# Antibody Fv design against a bacterial FeoA-like protein

Target, a bacterial ferrous iron transporter FeoA-like domain-containing protein: MIPLSMVEKGKKVKVLRFRGGKGLEARLQNLGIMQGAVLTVINNSGGPVIVSRDNSRIVLGKGISHKVIVEYI

Starting Fv: VH: EVQLVQSGAEVKKPGESLKISCKGSGYSFTSYFIGWVRQMPGKGLEWMGFIYPDESFTNYAPSFQGQVTISADKSISTAYLQWSSLKASDTAMYYCARLEDDEFGMILKSWGQGTLVTVSS VL: DIQMTQSPSSLSASVGDRVTITCRASQSIDGYLAWYQQKPGKAPKLLIYAADKLQSGVPSRFSGSGSGTDFTLTISSLQPEDFATYYCQQSFINIWTFGQGTKVEIK

The two are predicted to dock like this:
Amino acid sequence: MIPLSMVEKGKKVKVLRFRGGKGLEARLQNLGIMQGAVLTVINNSGGPVIVSRDNSRIVLGKGISHKVIVEYI
Amino acid sequence: EVQLVQSGAEVKKPGESLKISCKGSGYSFTSYFIGWVRQMPGKGLEWMGFIYPDESFTNYAPSFQGQVTISADKSISTAYLQWSSLKASDTAMYYCARLEDDEFGMILKSWGQGTLVTVSS
Amino acid sequence: DIQMTQSPSSLSASVGDRVTITCRASQSIDGYLAWYQQKPGKAPKLLIYAADKLQSGVPSRFSGSGSGTDFTLTISSLQPEDFATYYCQQSFINIWTFGQGTKVEIK
């Protein structure tokens, strides 16, 4: 398992857990980023990570994407 | 040094179109988000939305969705804020700002000088 | 949406006074909060990020505290150049909400 911040462009991952506080977790869940969610990494050039979920694109800053723990699928 | 230079003040009539600009220099333009902030006369700061120029990805605050267009031209390191039909209520100062990304969220560290838009009949 | 409520909306103070401004979020934002200073005719300036971290070049008389929903900006000894309007802002994902602002005026 690895931070989302380390996933290269084009890969699919499943969200396992979060390293952040409850406020961050709640905000991410409202965006559909929750345990079991499948994300496709649209862009990761070492800064913010852009992910796709169900054809919706979400931007996660580097600090936030580091706190999202995922596995490759 | 990071600089954001905005286009000059505008005086317009209701119904006219307008496109104002924010030119970034001193950094890799495509690597950072550019946000727009409105400040109506005598009022506070209002978040409008942002663009990530590398992907032309935009996001708007709900009250501004469908009201303005945020865009960028990567070849000249410039972001834009655009109205198709101005209203008197669009009279305000408009700031662009570069979003800084770190472990503590995305913050507005570098700001343009502002563009005053006046819409009057 | 997360609403940010500042209080007071304005205050009058003398040079040398200790000034405290509060900001309340409608739901927890952990520590993802920034404070900005704006002087008339000028763009806002970042003072505090991550609730309590001082931005480079900002005088140490400014400090921030709080987490969750309740946050404070403190100016330990007000200086003439500190008469300005102060804004809090939640620095969360995709949407950033400002407080209404607090105007600090000369008594």

The site has a helical side, around target L24, R27 and I64, facing the light chain, and a strand side, around target N43, I50 and V59, facing the heavy chain. Antibody residues are labeled heavy or light and numbered sequentially along each chain. All structures and binding effects here are computed, not measured.

## CDR-H2 and the light-chain loops

Heavy D54T scores level with the starting design, which remains the current lead. The CDR-H2 aspartate only grazes target N43 and S45, and threonine makes no lasting contact, so little seems to depend on it.

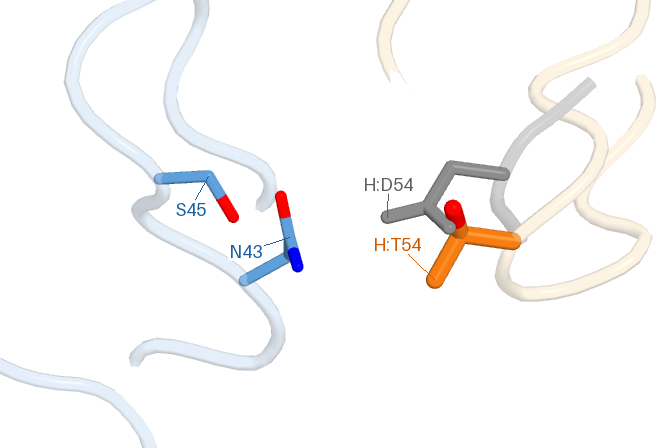
Heavy D54T beside target N43 and S45, with the old side chain gray, the new one orange and target residues blue. Throughout, dashed lines are the polar contacts of just the one model drawn; the discussion ignores those that don't recur across predictions.

Heavy D102N with light D30G, F92H and I95L scores far below the lead, with no reliable binding pose. In the lead, light D30 hydrogen-bonds to the backbone of target G23 and L24, and light F92 packs against G23, L24 and R27. Glycine lacks the carboxylate and histidine is more polar, but neither can be singled out.

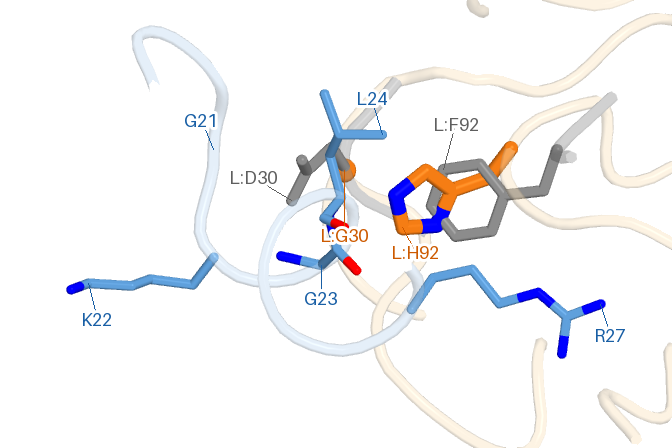
Light F92H and D30G, overlaid on the earlier pose, with target G21, K22, G23, L24 and R27.

Light Y32K is predicted to impair binding and leaves the pose uncertain. The CDR-L1 tyrosine hydrogen-bonds to target K67; a lysine would give up that bond and probably bring two positive charges together.

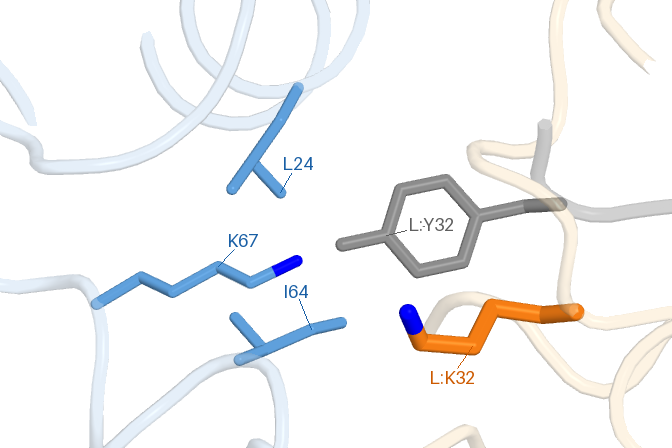
Light Y32K with target L24, I64 and K67.

Heavy E55I and F57L with light N94I and I95Q rank far worse, and no dependable pose emerges. Isoleucine cannot keep heavy E55's hydrogen bond to target N43, and leucine replaces the ring lying against target R57 and V59. The light-chain positions had only marginal contacts, though any of the substitutions could contribute.

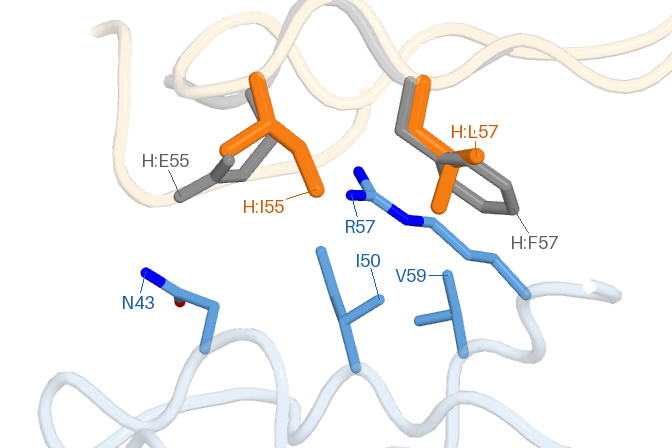
Heavy E55I and F57L, overlaid on the earlier pose, with target N43, I50, R57 and V59.

Light S28Y, Y32A, N94K and I95Y together are computed to be strongly unfavorable, again without a settled pose. Alanine removes the bond to target K67, while larger side chains at the other positions may crowd a surface their predecessors only brushed.

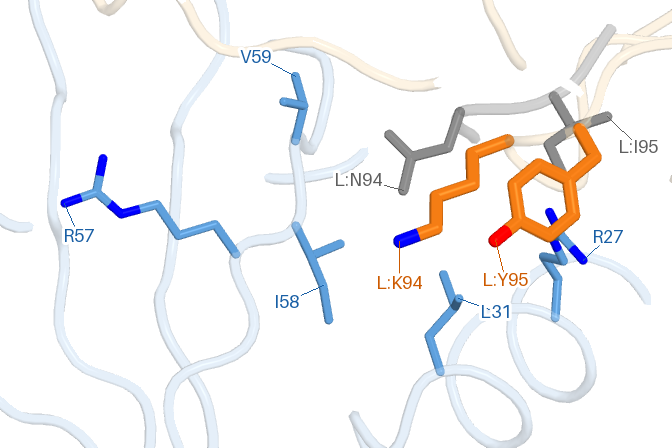
Light N94K and I95Y, overlaid on the earlier pose, with target R27, L31, R57, I58 and V59.

## Packing in CDR-L3, CDR-H2 and CDR-H1

Light F92L is predicted to improve binding and becomes the current lead. Leucine keeps the packing on target L24 and R27 but leaves G23, and neighboring light I93 gains contact with L24. A smaller hydrophobic side chain may let CDR-L3 settle better against the helix.

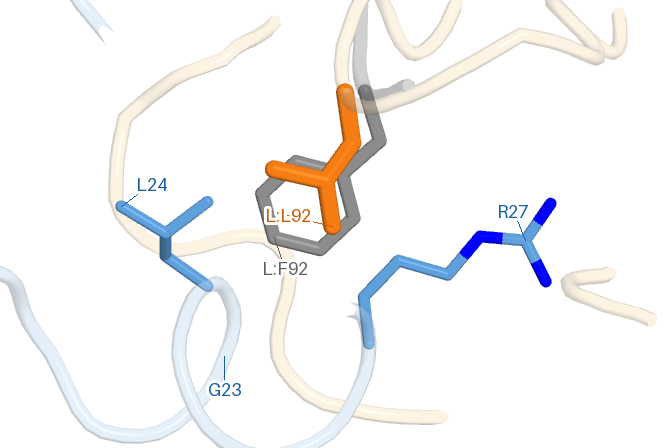
Light F92L with target G23, L24 and R27.

Heavy F57L, now alone, scores below the new lead. Phenylalanine covers target I50, R57 and V59, whereas leucine no longer reaches V59. This strand surface appears to prefer the broad, flat ring.

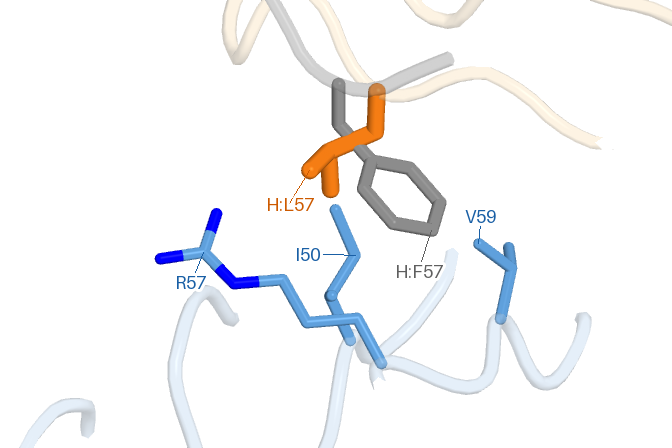
Heavy F57L with target I50, R57 and V59.

Heavy F57G ranks far worse, with no trustworthy pose. Glycine removes the side chain altogether and may loosen the loop. Taken with leucine, this suggests that the less of the patch is covered, the greater the penalty.

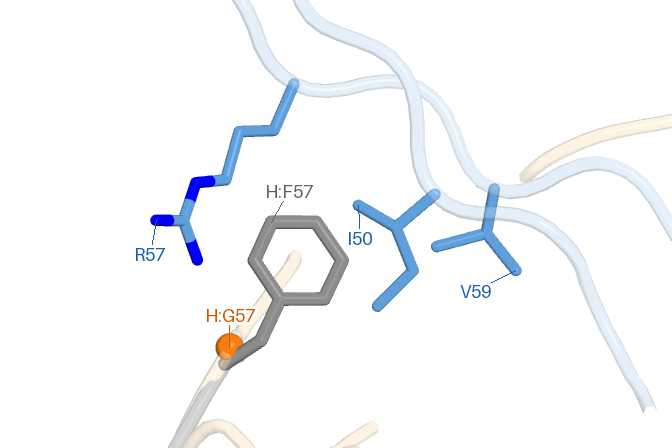
Heavy F57G with target I50, R57 and V59.

Heavy D102N with light I93L, N94Q and W96Y is expected to enhance affinity, and the whole set is carried forward. Light L93 retains packing on target L24, R27, L28 and I64 and the backbone hydrogen bond to R27, though this model lacks the contacts with L31 and L60. Light Q94 bonds to the target V59 backbone, as asparagine did in the preceding lead. Heavy 102 still just skims target G63, and light 96 has no steady contact either way. The contacts do not explain the gain, and no single substitution can take the credit.

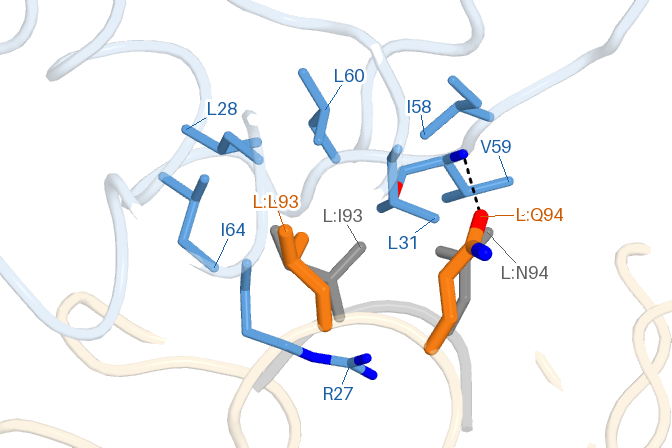
Light I93L and N94Q with target R27, L28, L31, I58, V59, L60 and I64.

Heavy F33L ranks better and joins the lead. This CDR-H1 position keeps its packing on target V59 and releases P48, while heavy D54 gains a hydrogen bond to target N43. Trimming the ring may allow the adjacent CDR-H2 to sit more comfortably.

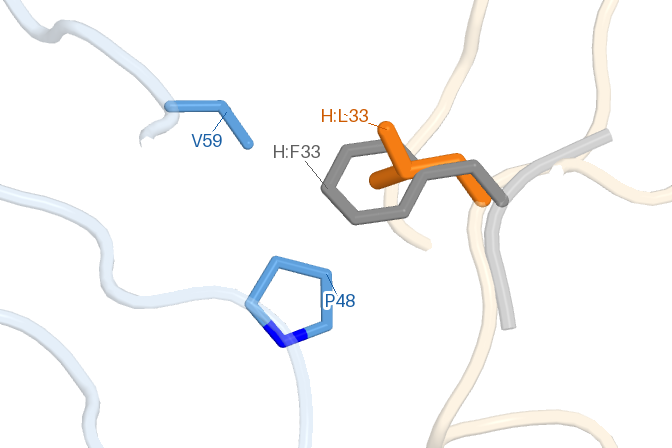
Heavy F33L with target P48 and V59.

## Contacts at the target's strands and helices

Heavy F50I, E55D and N102Q with light D30H score far below the lead and yield no reliable pose. The variant alters heavy F50's packing on target V59, shortens heavy E55's reach toward N43, and removes the light D30 carboxylate from the G23 and L24 backbone. Their separate costs are unknown.

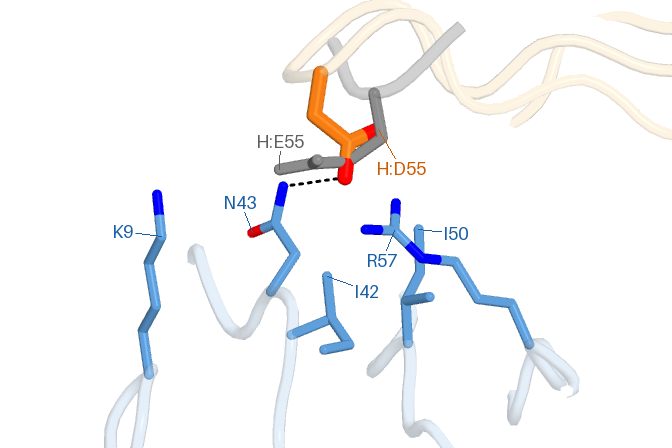
Heavy E55D with target K9, I42, N43, I50 and R57.

Light L92R is predicted to impair binding severely, leaving the pose unresolved. Leucine rests on target L24 and R27; arginine would put a positive charge against a nonpolar side chain and beside another arginine, a likely mismatch.

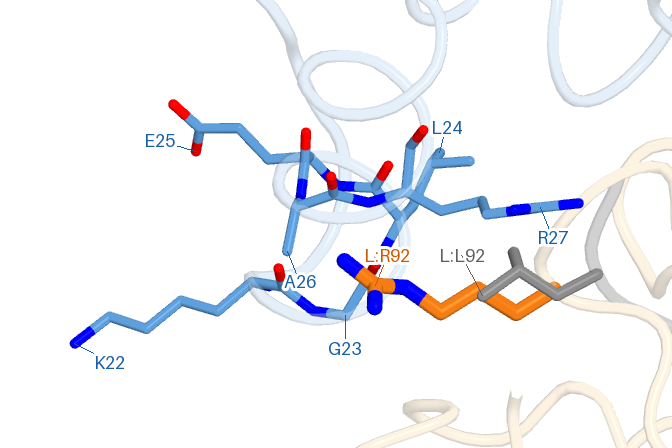
Light L92R, overlaid on the earlier pose, with target K22, G23, L24, E25, A26 and R27.

Heavy Y52V ranks about the same and is not kept. Valine still packs on target I50, but the hydrogen bonds from heavy 52 and D54 to target N43 disappear, as does heavy E55's contact with I50. These interactions seem dispensable, which also cautions against crediting the D54 bond for the F33L gain.

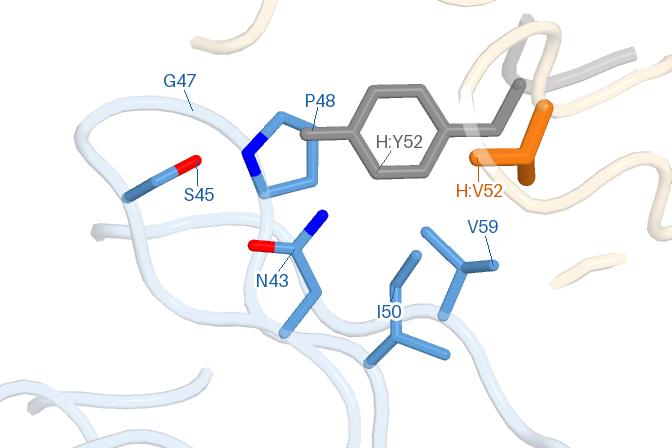
Heavy Y52V with target N43, S45, G47, P48, I50 and V59.

## The rim of the interface

Light S28A is computed to be neutral, so serine stays. Both side chains merely brush target G23, and the hydroxyl apparently adds little.

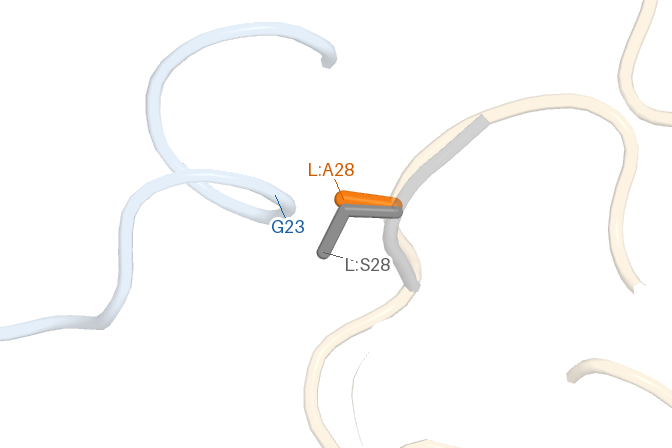
Light S28A with target G23.

Heavy E103D scores on a par with the lead and is not adopted. Either acid makes only glancing contact with target G63 and K67. Heavy L33 loses its packing on V59, and heavy E55 its packing on N43 and I50, without an evident cost.

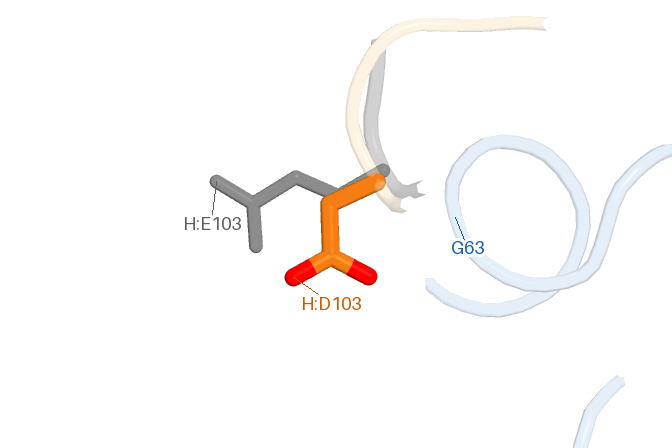
Heavy E103D with target G63.

## The complete interface

The best design overall carries heavy F33L and D102N and light F92L, I93L, N94Q and W96Y. It ranks far better than the start, and its interface is predicted with confidence.

Final Fv: VH: EVQLVQSGAEVKKPGESLKISCKGSGYSFTSYLIGWVRQMPGKGLEWMGFIYPDESFTNYAPSFQGQVTISADKSISTAYLQWSSLKASDTAMYYCARLEDNEFGMILKSWGQGTLVTVSS VL: DIQMTQSPSSLSASVGDRVTITCRASQSIDGYLAWYQQKPGKAPKLLIYAADKLQSGVPSRFSGSGSGTDFTLTISSLQPEDFATYYCQQSLLQIYTFGQGTKVEIK

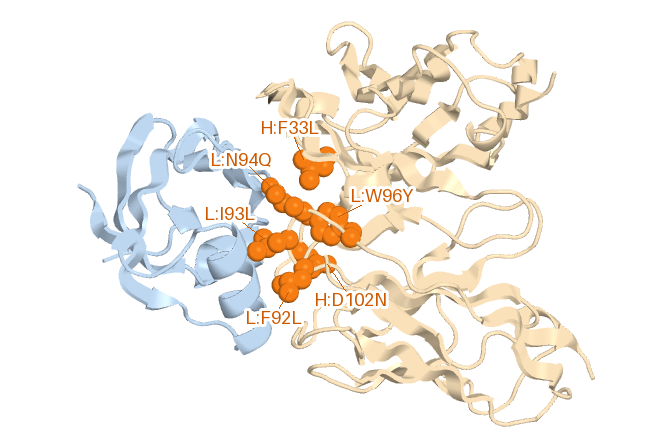
The final complex, with the target pale blue, the binder pale orange and side chains that differ from the start as orange spheres.

## What the target wants from a binder

On the helical side, the predictions favor aliphatic packing. Leucine at light 92 outranks phenylalanine and, by far, arginine. Light L93, in the final model, spans target L24, R27, L28, L31, L60 and I64. On the strand side, they favor an aromatic ring at heavy 57 but the smaller leucine at heavy 33, both meeting target V59 alongside heavy F50.

Polar contacts surround this packing: light Y32 to target K67, heavy E55 to N43, and light D30, light Q94 and heavy D101 to the target backbone. Only Y32 has support from a single substitution; the others are sensible to keep but were changed only in groups or, for D101, never. Heavy 52, 54 and 103 and light 28 tolerate the replacements tried. The predictions argue against positive charge at light 32 or 92, against shrinking heavy 57, and against replacing several established contacts at once.